Biochemist: The target is a bacterial STAS/SEC14 domain-containing protein: MTIHKLSFGEITILKPNLAEVIIGSHIEMDLQMVSEYHEFLLTHLDHPFNLLINKIHQYSYTFEAQQHLGTLPQINSMAVVAYNSVTENSTNSLIAIPRAMPWNIQLFKERKTALDWLESIAL

The starting binder is a nanobody, numbered sequentially rather than by an antibody scheme: QVQLQESGGGLVQAGGSLRLSCTYSGQISRIYGMGWFRQAPGKERETVATIGRLYGITQYADAVKGRFTISRDNAKDTVYLEMNSLKPEDTAVYYCASMEFRGSRIEYTNWGQGTQVTVSS

Predicted starting complex, target first:
């Protein structure tokens, strides 16, 4: 497994169709960073793919980034690990944004249970 | 492998306009973005303009802002550089390049042969 360090944080390829994403502390994700993030996923993963979004750190998004984040049709499912109520609430607000294609997304309090859920999903 | 071919260079009077084209083919699904670059004799190659694949985010060198426009036509697999209000200082060989991830790094991995632009006073 290789950890890839990017402008916004790091991505670890866990399987050909599964990546773990950790956004850096106090990063404000803008559209340029979302573009880098999405292009990295498309380049390095088999399609379709699942994401483990591990919210170890607090970070934010610009309005424009929120509208484009996670909109790749190649994303099958996302598991979000939130370790406190602030992160859980901010994630729920992001999920609530109306989108043409609904996310297959679920919140978890522990990384292990999030991984188990993602591995139970047929691709 | 991505193949790139520039066209549209030539000789033009100061204040004139040119449109450069760069047609790309091959494994284009790996292209992160495209860029135009230029190199004048005795100088290092410099970025002129770039355009991202997903959201069309453009960036321009300060020297060309307001005069040059980069655009992309996905139906034709072509990137353009519209050059207006040309100055003698714009005289250079112009190169098209594609950007790809190499591991965690973004690199310009494929380059065209270049097309000469000469702006006379």
């Amino acid at each position: 497994m290789t950890i890839h360090k990017l402008s916004f944080g790091e991505i670890t390829i866990l399987k050909p169709n599964l990546a773990e994403v950790i956004i850096g502390s106090h990063i404000e994700m803008d559209l340029q960073m979302v573009s880098e993030y999405h292009e990295f996923l498309l380049t390095h993963l088999d399609h379709p793919f699942n994401l483990l979004i591990n919210k170890i750190h607090q970070y934010s998004y610009t309005f424009e980034a929120q509208q484009h984040l996670g909109t790749l049709p190649q994303i099958n499912s996302m598991a979000v690990v939130a370790y406190n109520s602030v992160t859980e609430n901010s994630t729920n607000s992001l999920i609530a944004i109306p989108r043409a294609m609904p996310w297959n997304i679920q919140l978890f309090k522990e990384r292990k249970t999030a991984l188990d859920w993602l591995e139970s999903i047929a691709l | 492998q991505v193949q790139l071919q520039e066209s549209g260079g030539g000789l033009v009077q100061a204040g004139g306009s040119l449109r450069l084209s760069c047609t790309y083919s091959g494994q284009i699904s790996r292209i992160y973005g495209m860029g135009w670059f230029r190199q004048a004799p005795g100088k290092e190659r410099e970025t002129v303009a770039t355009i991202g694949r997903l959201y069309g985010i453009t960036q321009y060198a300060d020297a060309v802002k307001g005069r040059f426009t980069i655009s992309r036509d996905n139906a034709k697999d072509t990137v353009y550089l519209e050059m207006n209000s040309l100055k003698p200082e714009d005289t250079a060989v112009y190169y098209c390049a594609s950007m790809e991830f190499r591991g965690s790094r973004i690199e310009y991995t494929n380059w065209g042969q270049g097309t000469q632009v000469t702006v006379s006073s």

Where does it sit?

Structural biologist: Mainly along the target's helical stretch from L31 to H44, with strand residue H4 and helical H68 also involved. Structures and binding outcomes here are all computational judgments, not measurements.

Biochemist: What does I57G+S104E do to the starting binder?

Structural biologist: It ranks far worse, with no reliable pose. Glycine removes the CDR2 side chain lying against target L31 and Q32, while glutamate replaces a CDR3 serine that hydrogen-bonds to target H4. Either could be responsible. The start remains the reference, the best design so far, on which each trial builds.

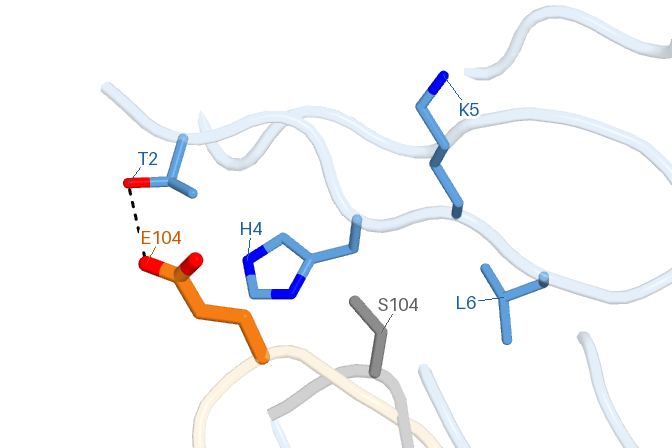
S104E near target H4, K5 and L6, with the old side chain gray, the new one orange and target residues blue. Only one of the repeated predictions is pictured each time, with dashes for its possible hydrogen bonds; the text goes by what most predictions agree on, which may be fewer bonds.

Biochemist: And M34I+E100R+I106L?

Structural biologist: The modelled interface improves, making this the reference. In CDR3, L106 rests against target E36, where isoleucine had no lasting contact. Binder positions 34 and 100 make no steady contact before or after, though arginine might suit the acidic helix better than glutamate. No single change can take the credit.

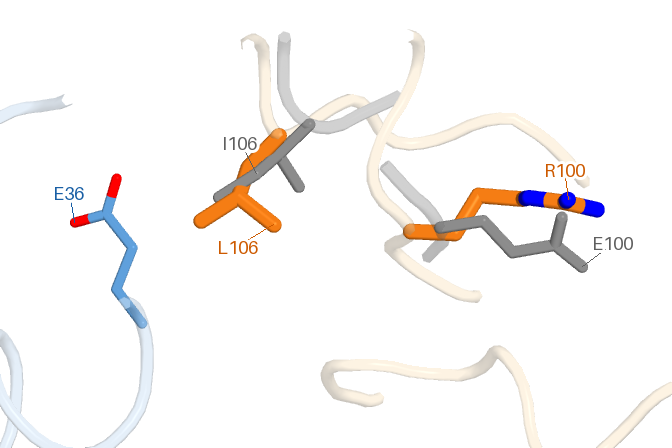
I106L and E100R with target E36.

Biochemist: How does Y32R+Y55F fare?

Structural biologist: Predicted affinity falls sharply, and placement becomes uncertain. Arginine replaces the CDR1 ring lying against target E36 and E39. In CDR2, phenylalanine lacks the hydroxyl that tyrosine offers target H38. Either loss could matter.

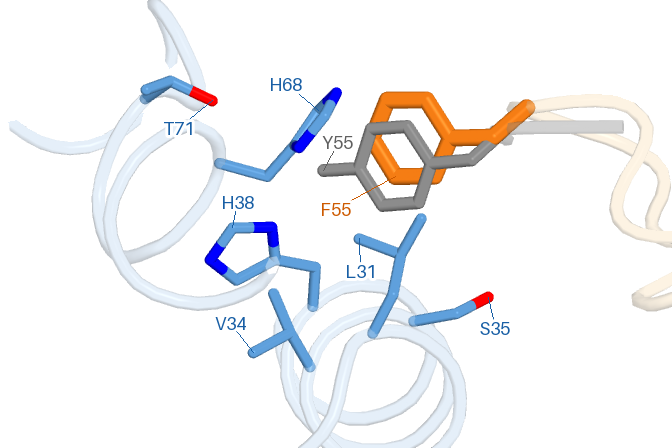
Y55F overlaid on the earlier pose, near target L31, S35, H38 and H68.

Biochemist: What about S29P+R53K?

Structural biologist: It ranks better and becomes the reference. Binder position 53 loses its salt bridge to target E39, and position 29 its glancing contact there. Instead, CDR1's R30 pairs with that glutamate and leans on target L42. The gain may come from this handover between arginines.

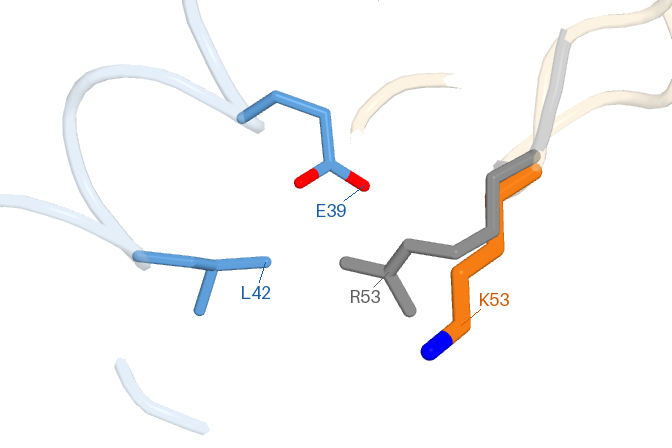
R53K with target E39 and L42.

Biochemist: What happens with Y55H+L106I?

Structural biologist: The modelled interface deteriorates badly, leaving no dependable pose. Histidine is smaller than tyrosine and may cover target L31, S35 and H68 poorly, while the leucine touching target E36 is gone. The starting binder managed with I106, so suspicion leans toward Y55H.

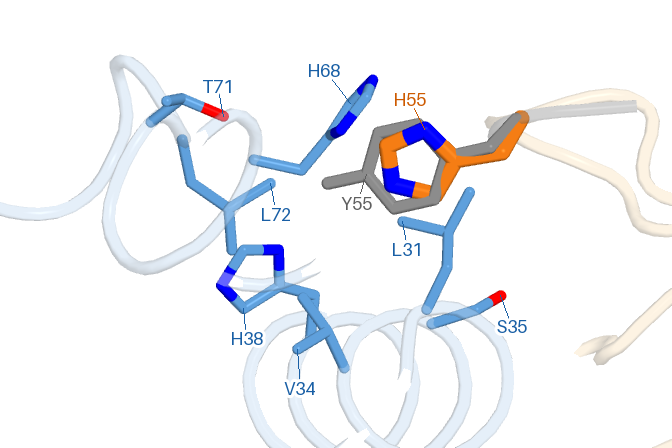
Y55H superimposed on the earlier pose, beside target L31, S35, H38 and H68.

Biochemist: And the trial of R30I+I57L?

Structural biologist: It is predicted to be very damaging, with no convincing placement. Isoleucine cannot reproduce R30's salt bridge to target E39 and may not reach target L42 and T43. I57L looks chemically milder, but this trial cannot separate them.

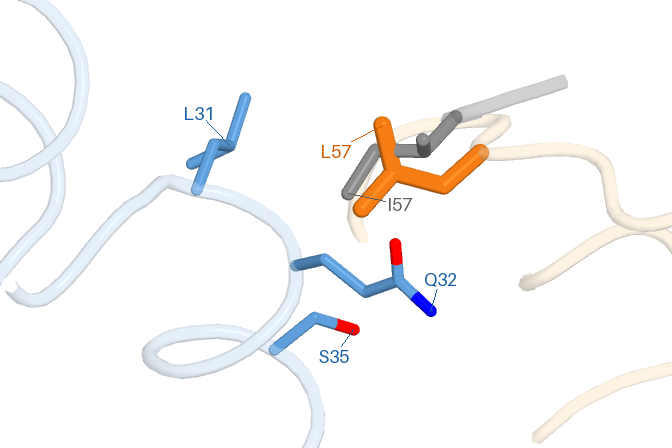
I57L beside target L31, Q32 and S35.

Biochemist: What does I57L+G103L+S104E give?

Structural biologist: A far worse ranking and an unresolved pose. Binder G103 hydrogen-bonds through its backbone to target H44, and S104 bonds to target H4. Larger side chains may distort this part of CDR3, while I57L's share is unknown.

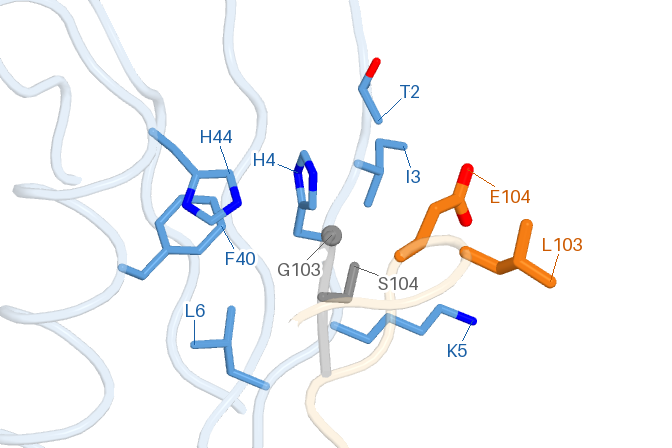
S104E and G103L near target H4, F40 and H44.

Biochemist: How about Y55H+Q59A?

Structural biologist: It is expected to hurt greatly, and no clear pose emerges. Binder Q59 only grazes target Q32, whereas Y55 supplies both packing and the bond to target H38. Histidine is again the likelier cause.

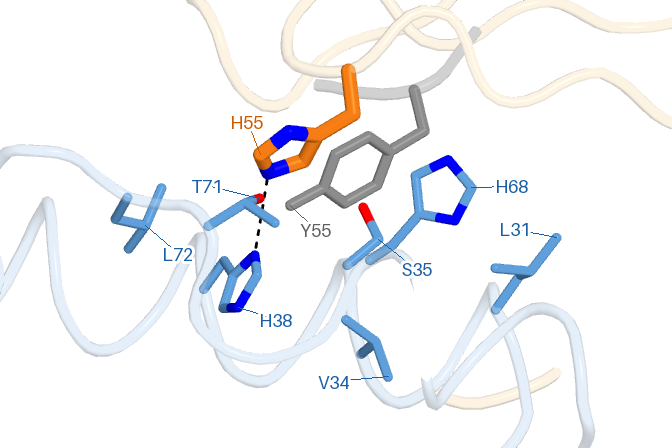
Y55H among target L31, S35, H38 and H68.

Biochemist: And Y32Q+L54P+S104Y?

Structural biologist: Predicted affinity falls steeply, without a trustworthy pose. In the reference, binder Y32 hydrogen-bonds to target Q32 and covers target S35, E36 and E39, while CDR2's L54 meets target H38 and E39. Glutamine removes the ring, proline constrains the backbone, and tyrosine may crowd target H4.

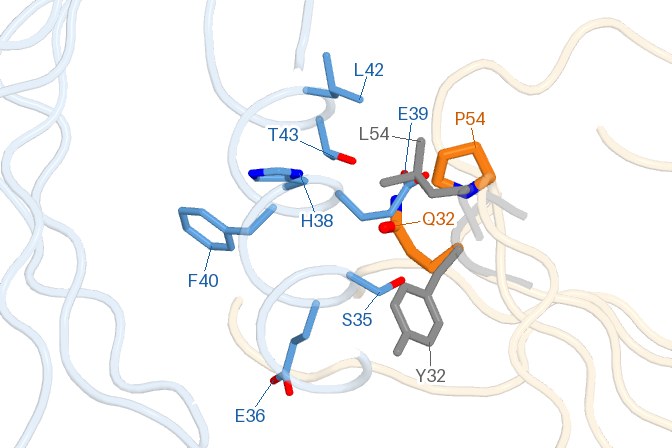
Y32Q and L54P laid onto the earlier pose, with target S35, E36, H38 and E39.

Biochemist: What comes of G52I+I57L?

Structural biologist: Predicted affinity rises, and both changes enter the reference. L57 keeps the contacts with target L31 and Q32, and I52 brushes target Q32 and S35, which glycine did not. Target S35 also gains a hydrogen bond from binder Y32 and packing from L54, suggesting that the loops settle more snugly. Leucine is thus acceptable at 57 here, which points toward its partner changes in the earlier setbacks.

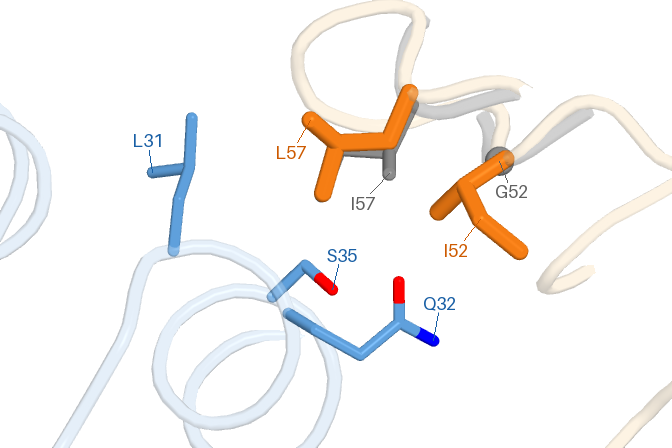
I57L and G52I with target L31, Q32 and S35.

Biochemist: How does I52H+S104I compare?

Structural biologist: It ranks far worse and cannot be placed reliably. Histidine may fit awkwardly beside target Q32 and S35, and isoleucine has no hydroxyl to offer target H4.

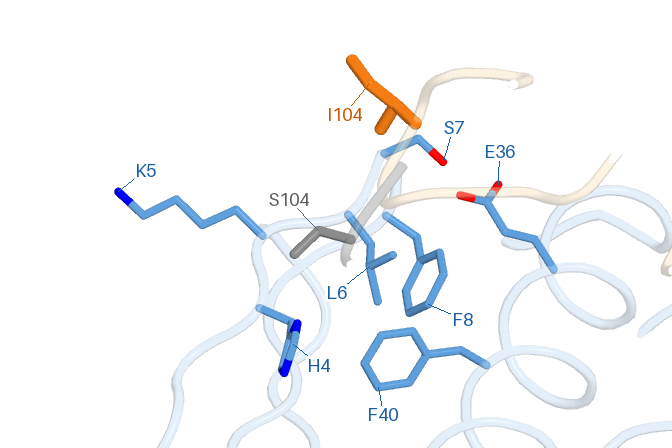
S104I overlaid on the earlier pose, near target H4, L6 and F40.

Biochemist: What about Y32R+F101L+S104L?

Structural biologist: The modelled interface deteriorates severely, with no settled pose. CDR3's F101 normally nestles among target L6, E36, E39, F40 and H44, a space leucine may underfill. The binder also gives up Y32's ring and S104's hydroxyl, so the cause is unresolved.

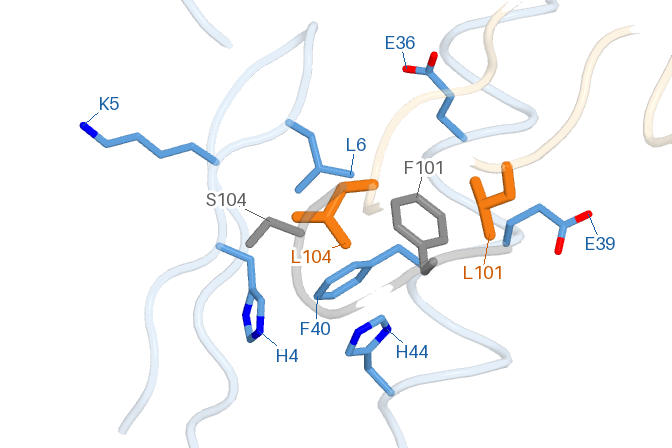
S104L and F101L with target H4, L6, F40 and H44.

Biochemist: And R30I+L57I?

Structural biologist: This pair is predicted to be highly damaging, and its placement is doubtful. R30I has now fared badly alongside either leucine or isoleucine at 57, which implicates the lost salt bridge to target E39 without isolating it.

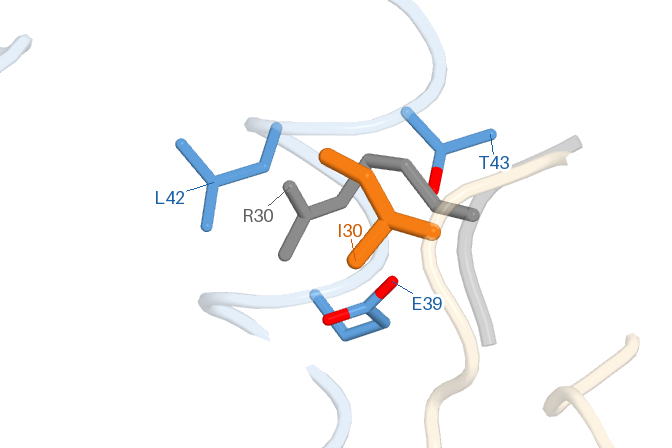
R30I superimposed on the earlier pose, beside target E39, L42 and T43.

Biochemist: What does Y32L+L54K do?

Structural biologist: Predicted affinity falls a long way, and the pose is undefined. Leucine cannot supply tyrosine's side-chain hydrogen bonding near target Q32 and S35. Lysine might seem suited to target E39, but it puts a charge where binder L54 provides nonpolar packing, which could be costly.

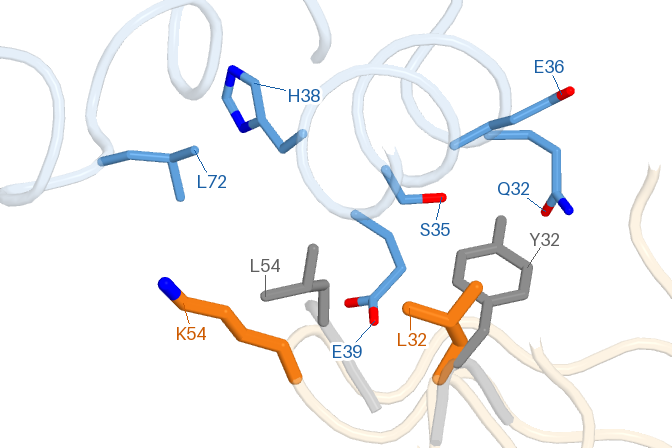
Y32L and L54K placed on the earlier pose, with target Q32, S35, H38 and E39.

Biochemist: How does I52L+Y55F+F101W turn out?

Structural biologist: It ranks far worse, although it keeps a pose. L52 still skims target Q32 and S35. W101 adds contact with target T43 and a hydrogen bond to target E36's backbone. F55 retains its packing and reaches target V34 but loses the bond to target H38, and binder Y32 loses its bond to target S35. Those lost bonds may outweigh the added contacts, or tryptophan may strain the fit.

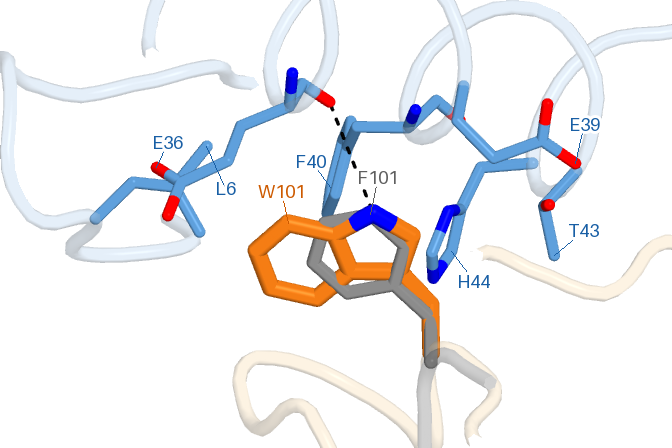
F101W among target L6, E36, F40, T43 and H44.

Biochemist: And Y32P+Y55L+L106P?

Structural biologist: It is expected to hurt badly, with no credible pose. Both tyrosines lose their rings and hydroxyls, and the leucine against target E36 disappears. The prolines may also reshape CDR1 and CDR3.

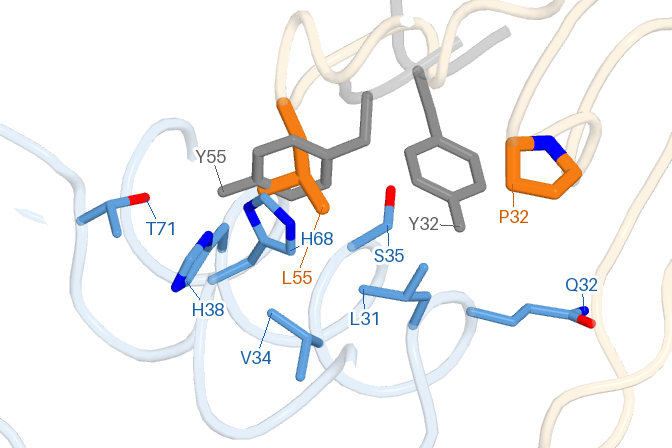
Y55L and Y32P near target L31, Q32, S35, H38 and H68.

Biochemist: What about S104L+L106Y?

Structural biologist: The modelled interface deteriorates greatly, leaving placement uncertain. Leucine cannot make serine's bond to target H4, and tyrosine may be too bulky beside target E36. Every replacement of binder S104 accompanies a large decline, though always with other changes.

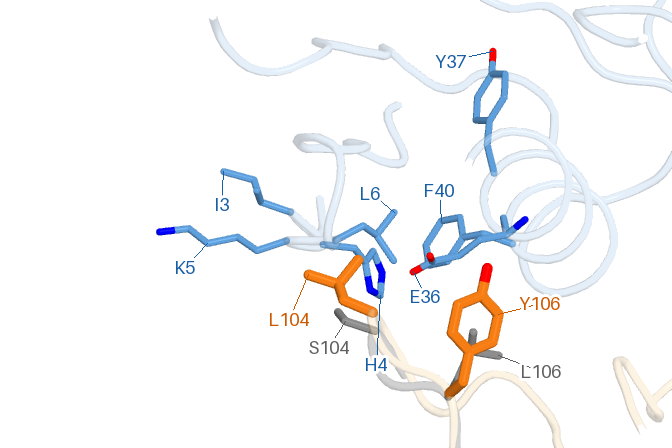
S104L and L106Y overlaid on the earlier pose, with target H4, L6, E36 and F40.

Biochemist: Which design is best overall?

Structural biologist: The one carrying S29P+M34I+G52I+R53K+I57L+E100R+I106L, which ranks far better than the start and has a confidently predicted interface: QVQLQESGGGLVQAGGSLRLSCTYSGQIPRIYGIGWFRQAPGKERETVATIIKLYGLTQYADAVKGRFTISRDNAKDTVYLEMNSLKPEDTAVYYCASMRFRGSRLEYTNWGQGTQVTVSS

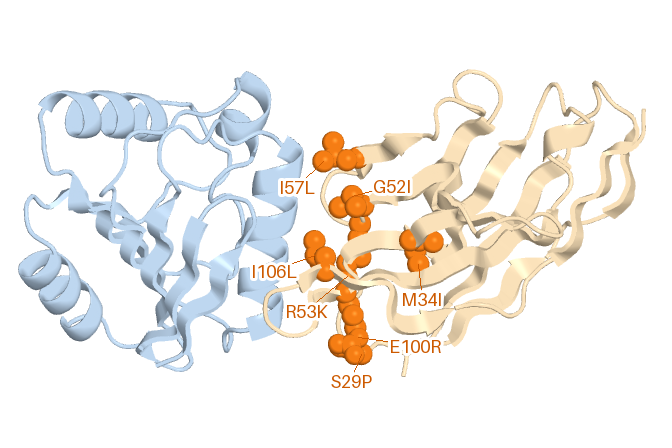
The final complex, with the target pale blue, the binder pale orange and side chains differing from the start as orange spheres.

Biochemist: So what does this target want from a binder?

Structural biologist: The predictions favor close packing along its helix, secured by specific polar contacts. In CDR1, that means arginine at 30 for target E39, and tyrosine at 32 bonding to target Q32 and S35. In CDR2, it means tyrosine at 55 for target H38, leucines at 54 and 57 against the helix, and isoleucine at 52 in light contact. In CDR3, they favor phenylalanine at 101 beside target L6 and F40, glycine at 103 and serine at 104 for target H44 and H4 respectively, and leucine at 106 against target E36.

They disfavor removing that arginine, replacing either tyrosine, enlarging binder positions 103 and 104, or putting proline or charge at the packing positions. Since every trial combines changes, each single-position preference remains an inference.